The starting design is an antibody Fv that sits against a largely helical periplasmic heavy metal sensor from Verrucomicrobiota.

Target sequence: MKKSLLFALALGAALACSPSTQAQEKKEGRGRQTVEERMKQLSEALKLTDEQKAKLEPILKEEGEKLRAIFGDANASREEKGKKMQEARKDIAAKVKAVLTPEQAEKYEKLQAEIAAKRKKQ

Starting design: VH: EVQLVQSGAEVKKPGDSLKISCKGSGYDFTEYYIGWVRQKPGKGLEWMGIINPRFSIIRYSPSSLGQVSISVDKSISTAYLQWSSLKASDTAMYYCARTFSIFLGSYPIRRIDYWGQGTLVTVSS VL: QSVLTQPPSVSAAPGQKVTISCSGSNSNIRYYFVSWYQQLPETAPKLLIYEMGDRASGIPDRFSGSKSGTSATLGITGLQTGDEADYYCGTYDESTETYVFGTGTKVTVL

Co-folded model of the target and the binder:
């Protein structure tokens, strides 16, 4: 009786706890709506080409995943999360600007500065 | 001062169309999302959906998708909630609400900091 | 099927303390800020507490908020008759990709 349950649980648990497959599909589907809205924001402000949008999409997905992971880290202090958030934003900004023209990069920095100022004001 | 002023109470019959309004003042209307919240008689608050007024990007709750339309007219700082065919179950108080998030165009809402006074919609035979 | 669950009611005598729980999940409270809203009788809701327990403008410090794991708590000390209201938690929910409210708690002052 007990040994047959252990056999079934061992097989089921190993397959059910395979996070790489589930997490990958879940991340892709879960981040799509947020990336779409951010792409529209950037495209309107910067007048992005279709080629630029295609290059930016994976970068915006990466940003969303990084920020969510930092925010949800139960082991990090508020100060540690703030530092990691700033580092992640810096890294993402560098990647975004590499896709942009110099003129677009200036507008991007202005937009990000406005968002940061509004966040501190609150 | 920030204000959200809604259109007046409505008494309607099933099948009627209706468009209610929410006018924002005292702030840059395009910097904040506008959400809609329903409260049926004797019940709790129910989120209906949100619009980014700058880009007209709309997200509906599952219960509201296909049931109502959210829109804005930026030129007069006004958001709308609209039904093409009302049902008796649409009887409720409807609030508009200003929301805050980290980025313009970002959708995790962090809070609702200002509410309209509400529009009572009564739908009965 | 409520995403955020609250007790339906709590009560206490004037001057006492009440706490209101808001139970959520990994799709909401675990990752996102929780706000609290007060709805006095016959009025629109208003923001009470947000983010890391911050009080909205004009809210006295006898109102406090916190969260841990997948749950959030509103505390009210020095309970007054003017605190009789319905209280709602609210947060973003990833599973529906929309904002959600708790089921609501009526506070009665005895």
């Amino acid at each position: 009786m007990k040994k047959s349950l252990l056999f079934a649980l061992a097989l089921g648990a190993a397959l059910a706890c395979s996070p790489s497959t589930q997490a990958q599909e879940k991340k892709e589907g879960r981040g799509r709506q947020t990336v779409e809205e951010r792409m529209k924001q950037l495209s309107e402000a910067l007048k992005l080409t279709d080629e630029q949008k295609a290059k930016l999409e994976p970068i915006l997905k990466e940003e969303g995943e990084k920020l969510r992971a930092i925010f949800g880290d139960a082991n990090a202090s508020r100060e540690e999360k703030g530092k990691k958030m700033q580092e992640a934003r810096k890294d993402i900004a560098a990647k975004v600007k590499a896709v942009l023209t110099p003129e677009q990069a200036e507008k991007y920095e202005k937009l990000q500065a406005e968002i940061a100022a509004k966040r501190k004001k609150q | 001062e920030v204000q959200l002023v809604q259109s007046g109470a409505e008494v309607k019959k099933p099948g009627d169309s209706l468009k209610i309004s929410c006018k924002g003042s005292g702030y840059d209307f395009t910097e904040y999302y506008i959400g809609w919240v329903r409260q049926k008689p004797g019940k709790g608050l129910e989120w209906m959906g949100i619009i980014n007024p700058r880009f007209s990007i709309i997200r509906y709750s599952p219960s509201s998708l296909g049931q109502v339309s959210i829109s804005v007219d930026k030129s007069i700082s006004t958001a709308y909630l609209q039904w093409s065919s009302l049902k008796a179950s649409d009887t409720a108080m409807y609030y508009c609400a200003r929301t805050f998030s980290i980025f313009l165009g970002s959708y995790p809402i962090r809070r609702i900091d200002y509410w309209g006074q509400g529009t009572l919609v009564t739908v009965s035979s | 099927q409520s995403v955020l669950t609250q007790p339906p009611s709590v009560s206490a005598a004037p001057g006492q303390k009440v706490t209101i729980s808001c139970s959520g999940s990994n799709s909401n409270i675990r990752y996102y800020f929780v706000s609290w809203y007060q709805q006095l009788p016959e009025t629109a809701p208003k923001l009470l507490i947000y983010e890391m327990g911050d009080r909205a403008s004009g809210i006295p410090d006898r109102f406090s908020g916190s969260k841990s794991g997948t749950s959030a708590t509103l505390g009210i000390t020095g309970l007054q008759t003017g605190d009789e209201a319905d209280y709602y938690c609210g947060t973003y929910d990833e599973s529906t990709e929309t904002y959600v409210f708790g089921t609501g708690t009526k506070v009665t002052v005895l």

Heavy and light chain residues carry H: and L:, target residues have no prefix, and numbering runs sequentially along each chain. All structures and effects of mutations here are computed, not measured.

In CDR-H2, H:R54 forms a salt bridge with E44, H:F55 rests against Q41 and E44, H:I57 against E37 and K40, and H:R59 against Q33. CDR-H3 reaches Q41 and Q122. The light chain covers R68, F71, G72 and R78, and L:E94 pairs with R30 and R68.

What does H:Y32E do to target engagement? It probably strengthens it, and the mutation is kept. This CDR-H1 residue only grazes Q122, as tyrosine or as glutamate, but the pose shifts and L:M52 gains contact with K81. An acid may suit the target's lysine-rich C-terminal end, though no new contact of its own explains the gain.

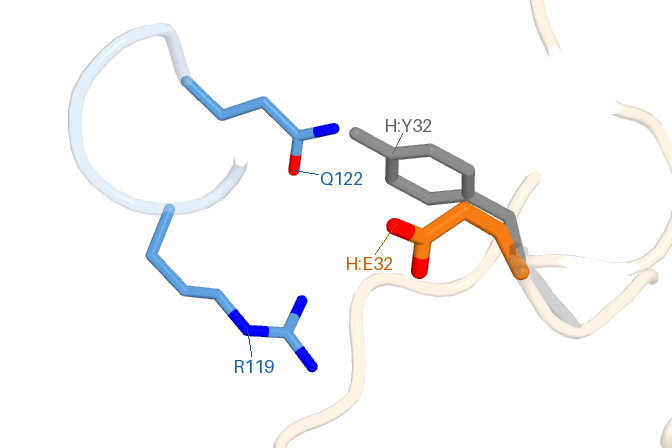
H:Y32E near target R119 and Q122, with the old binder laid onto the new pose, the old side chain gray, the new one orange and target residues blue. In every panel, a dashed line is a polar contact in that particular model; the description keeps to bonds found in a majority of the models.

Does the binder bind better with H:R59K? No, it is predicted to bind far worse. The CDR-H2 arginine lies against Q33, whereas the lysine mutant has no reliable pose. The charge is unchanged, so arginine's reach or its flat guanidinium group may be what counts.

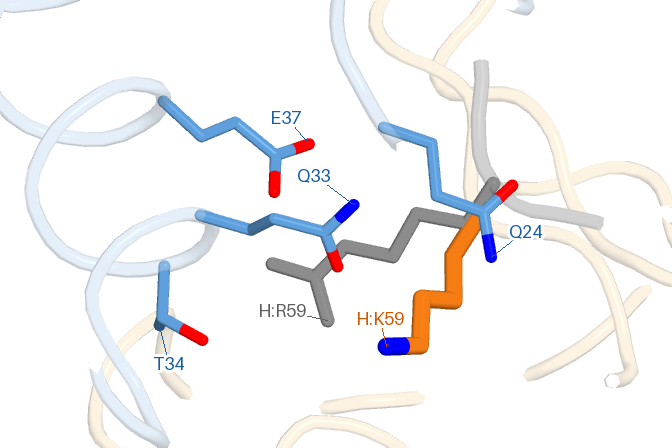
H:R59K with target Q24, Q33, T34 and E37.

Is H:E32Y with H:L104R an upgrade? No, it is a large predicted downgrade. H:E32 skims Q122 and the CDR-H3 leucine contacts E63; once both change, the binder cannot be placed with confidence. The starting design docks with H:Y32, so suspicion falls on the long, charged arginine, though it is not tested alone.

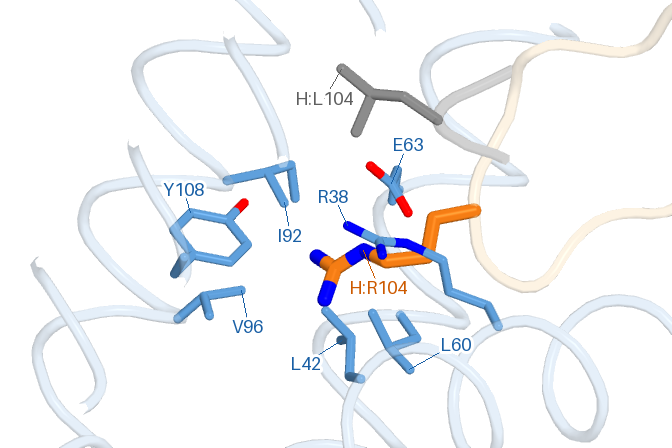
H:L104R laid onto the earlier pose, near target R38, L42, L60 and E63.

How do H:Y33F and L:Y31N together affect engagement? They probably weaken it greatly, leaving no dependable pose. Phenylalanine lacks the hydroxyl with which H:Y33 can hydrogen-bond to E37, and asparagine lacks the ring that L:Y31, in CDR-L1, lays over R68 and G72. Either loss could be responsible.

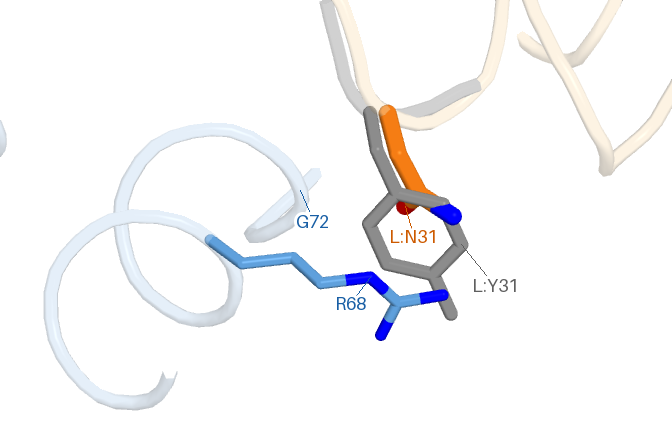
L:Y31N laid onto the earlier pose, beside target R68 and G72.

Do H:E32I and L:E97Q together improve binding? No, predicted binding is worse, and the pose becomes uncertain. Both remove a negative charge, one near Q122 and the other in CDR-L3, where L:E97 forms a salt bridge with R32. These basic stretches may prefer acids, but the two effects cannot be separated.

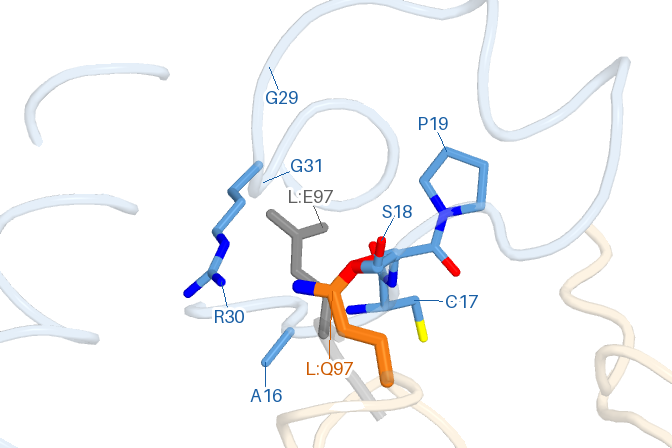
L:E97Q near target G29, R30 and G31.

Is H:F55W an upgrade? No, it is predicted to be more of a sidegrade, and is not kept. Tryptophan covers K40, Q41 and E44 just as phenylalanine does, and adds a hydrogen bond to E44 as the pose shifts. The cost of fitting a larger ring may offset that bond.

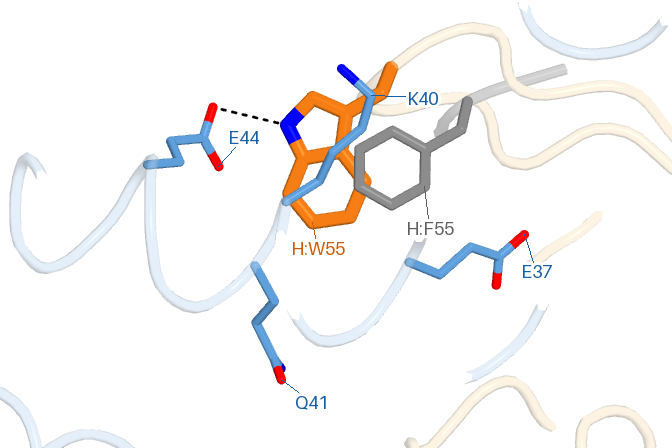
H:F55W against target E37, K40, Q41 and E44.

What happens to engagement with H:S56P and L:Y31S? It probably falls sharply, and no trustworthy pose emerges. H:S56 has no consistent target contact, but proline could distort CDR-H2. Serine, meanwhile, is too small to replace the tyrosine over R68 and G72. The blame could lie with either.

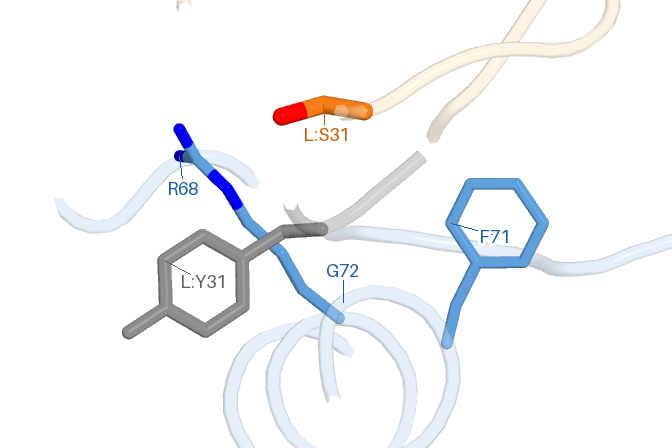
L:Y31S near target R68, F71 and G72.

Does the binder bind better with L:Y31L alone? No, far worse in the prediction, again without a settled pose. Leucine is hydrophobic but lacks the flat face that tyrosine presents to R68 and G72. Since asparagine and serine also appear in much weaker mutants, this site seems to need the ring, its hydroxyl or both.

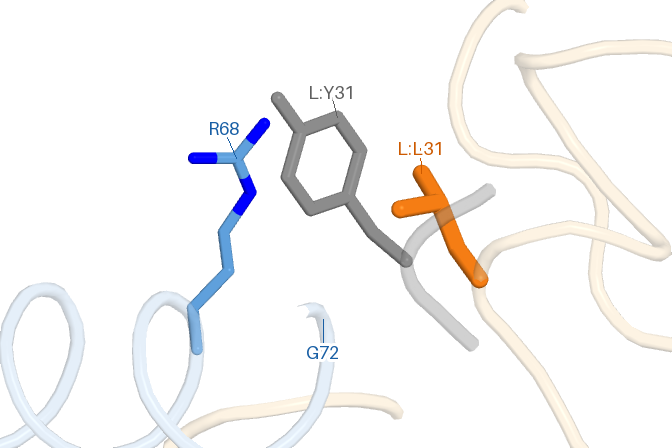
L:Y31L beside target R68 and G72.

Is H:F55L an upgrade? Yes, a large predicted upgrade, and it joins H:Y32E in the best design so far. Leucine keeps Q41 and E44 but lets go of K40. The pose shifts: H:R59 gains a hydrogen bond to T34 and L:E97 meets G31, while L:M52 leaves K81. A compact side chain may let the binder settle against this helix better than either aromatic does.

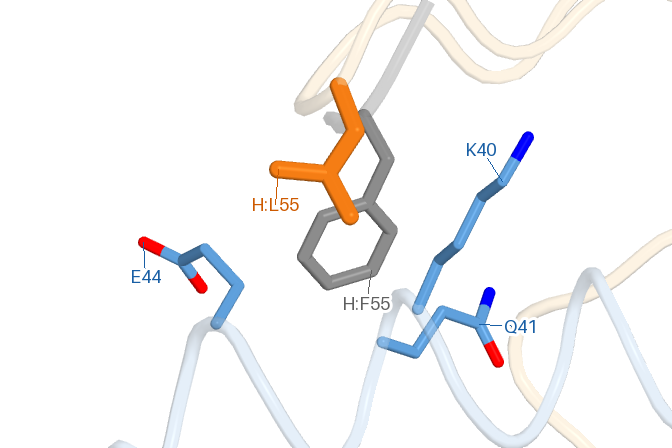
H:F55L by target K40, Q41 and E44, with the old binder laid onto the new pose.

What is the consequence of H:R59V for engagement? It is probably much weaker, with no convincing pose. The arginine now lies along Q33, hydrogen-bonds to that residue's backbone and to T34, and forms a salt bridge with E37. Short, nonpolar valine can make none of those polar links. Together with the lysine result, this suggests a need for arginine itself.

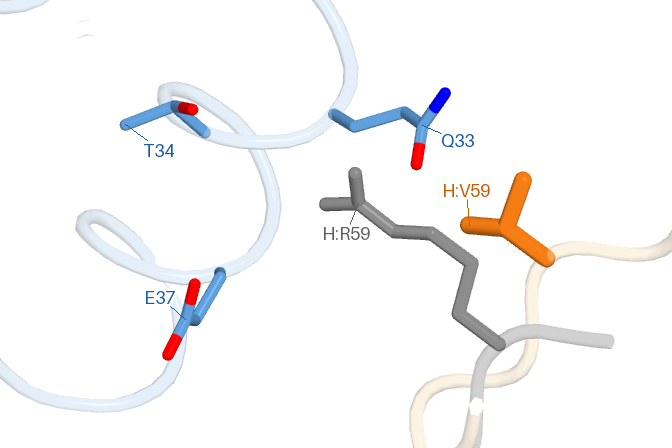
H:R59V with target Q33, T34 and E37.

Is binding better with H:R54A and L:Y32F? No, it is modelled as far worse, and the pose is unresolved. H:R54 now only brushes E44, and L:Y32 hardly reaches R68, so direct contacts explain little. The lost charge or hydroxyl might instead help hold a loop in shape.

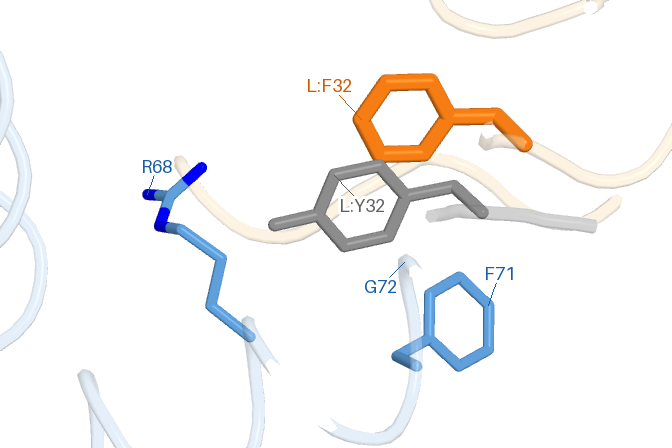
L:Y32F near target R68, F71 and G72.

Is H:T99V with L:Y92L an upgrade? Yes, a predicted upgrade, and both go forward. Neither new residue holds a contact with the target, and the old tyrosine only grazed T34. In the shifted pose, H:E32 forms a salt bridge with K118, while H:E31 trades its own for a backbone hydrogen bond. H:R59 gains a hydrogen bond to Q33 but loses its links to T34 and E37. The benefit looks indirect and cannot be assigned to one mutation.

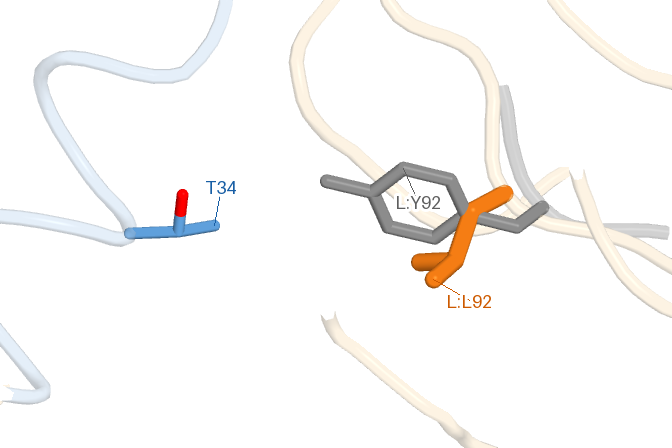
L:Y92L near target T34.

How does H:F103L change engagement? It probably weakens it. This CDR-H3 phenylalanine spans T34, E37, R38 and Q41, whereas leucine reaches only Q41. The pose moves, and although H:R59 regains E37, it loses its hydrogen bond to Q33, H:I102 leaves I115 and H:S106 leaves V35. The broad ring appears to anchor the loop along the helix.

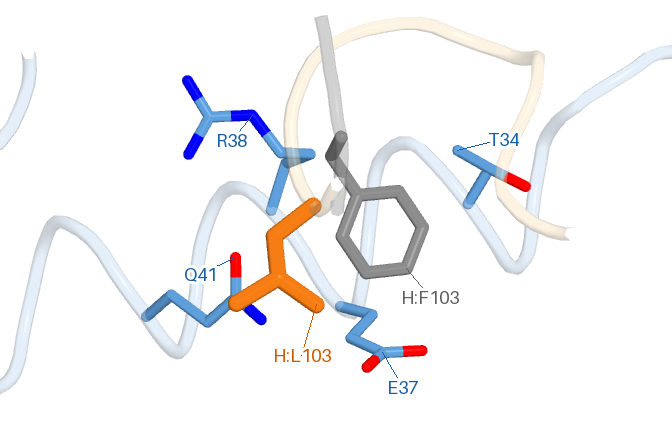
H:F103L against target T34, E37, R38 and Q41.

Does the binder bind better with H:G105Y and L:E97L? No, it is expected to bind far worse. Glycine lies just within reach of R38 and E63, while tyrosine finds L67 and R89. The pose shifts, taking H:F103 off T34 and E37, and H:I102 off I115. L:L97 still touches Q33 but carries no charge. Added bulk may displace CDR-H3, though the lost acid could contribute too.

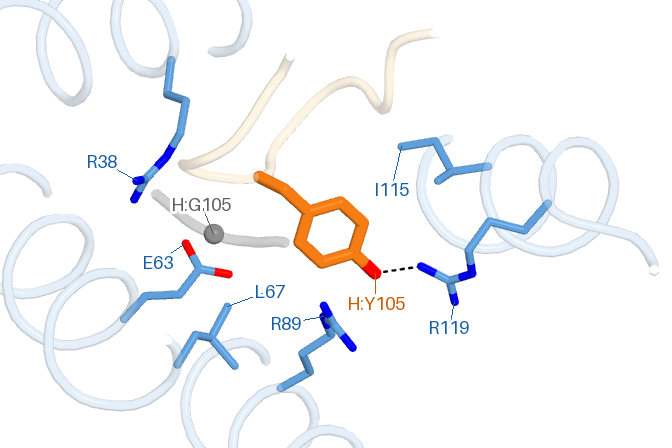
H:G105Y among target R38, E63, L67 and R89, with the old binder laid onto the new pose.

Is H:F100L with L:L92Y an upgrade? Yes, the prediction improves, and both are adopted. Leucine keeps K118 but gives up R119, whose backbone now accepts a hydrogen bond from H:R111. The restored L:Y92 hydrogen-bonds to T34, and the framework residue H:Y60 engages Q24. In exchange, H:S106 loses contacts with V35 and L60, and H:R110 its salt bridge with E37. Either mutation, or both, could supply the gain.

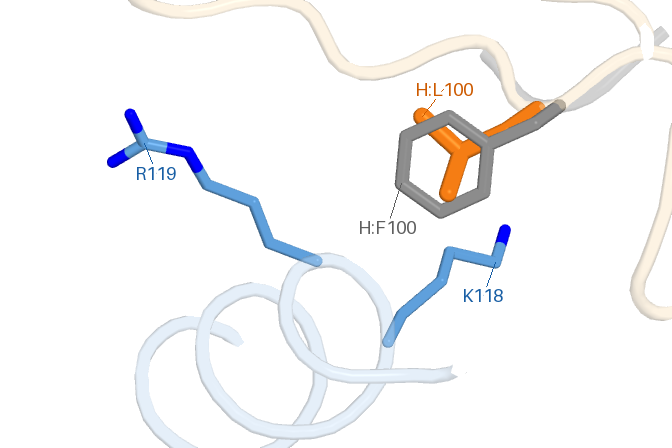
H:F100L beside target K118 and R119.

What does H:S101A do to engagement? It probably weakens it greatly. The serine has no lasting target contact, and alanine merely skims R119. Yet H:L100 loses K118, H:I102 loses I115 and H:G105 loses its backbone hydrogen bond to E63, while L:E97 gains a hydrogen bond to Q33. The serine hydroxyl may brace CDR-H3 from within.

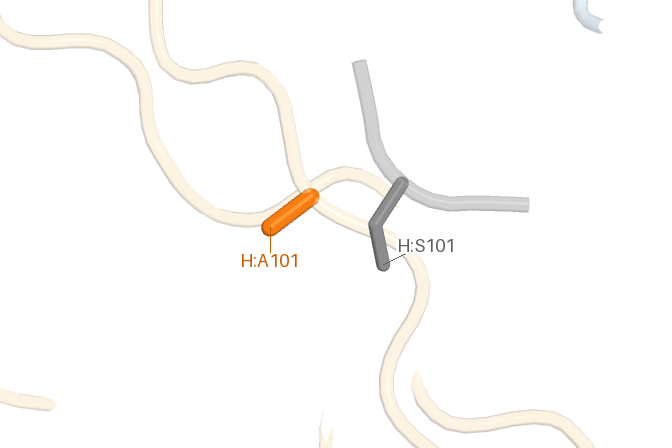
H:S101A, with no target residue close enough to be drawn.

The best design overall carries H:Y32E, H:F55L, H:T99V and H:F100L, with its light chain back to the starting sequence. It is predicted to bind far better than the start, through a confidently modelled interface.

Final design: VH: EVQLVQSGAEVKKPGDSLKISCKGSGYDFTEEYIGWVRQKPGKGLEWMGIINPRLSIIRYSPSSLGQVSISVDKSISTAYLQWSSLKASDTAMYYCARVLSIFLGSYPIRRIDYWGQGTLVTVSS VL: QSVLTQPPSVSAAPGQKVTISCSGSNSNIRYYFVSWYQQLPETAPKLLIYEMGDRASGIPDRFSGSKSGTSATLGITGLQTGDEADYYCGTYDESTETYVFGTGTKVTVL

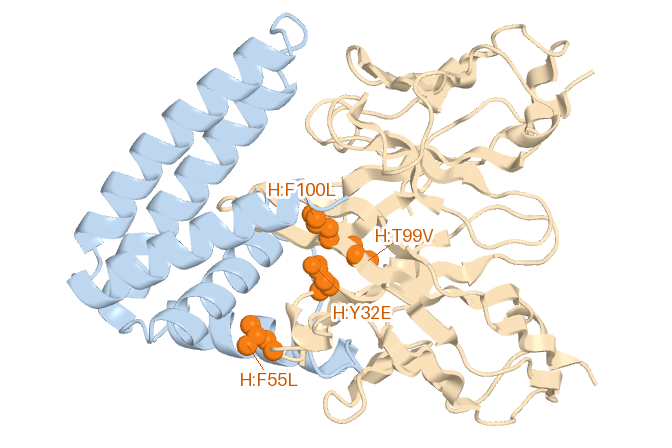
The whole final complex, with the target pale blue, the binder pale orange and side chains that differ from the start as orange spheres.

So what does this target want from a binder? Along the helix from Q33 to E44, the predictions favor arginine at H:59, a broad ring at H:103 and compact leucine at H:55, with H:Y33 hydrogen-bonding to E37 and Q41. Around R68, F71 and G72 they favor tyrosine at L:31, with H:Y107 and L:F33 providing further aromatic cover. Acids face the basic patches: H:E32 at K118, L:E51 at R119, L:D54 at R78 and L:E94 at R30 and R68, although of these only H:32 is varied. CDR-H3 seems best served by serine at H:101 and, on the weaker evidence of paired mutations, leucine at H:104 and glycine at H:105.

The predictions argue against replacing H:R59, even with lysine, and against removing the ring at L:31 or H:103. More tentatively, they discourage adding bulk at H:104 or H:105 and neutralizing L:E97. They also warn against assuming that a residue with little target contact is free to change.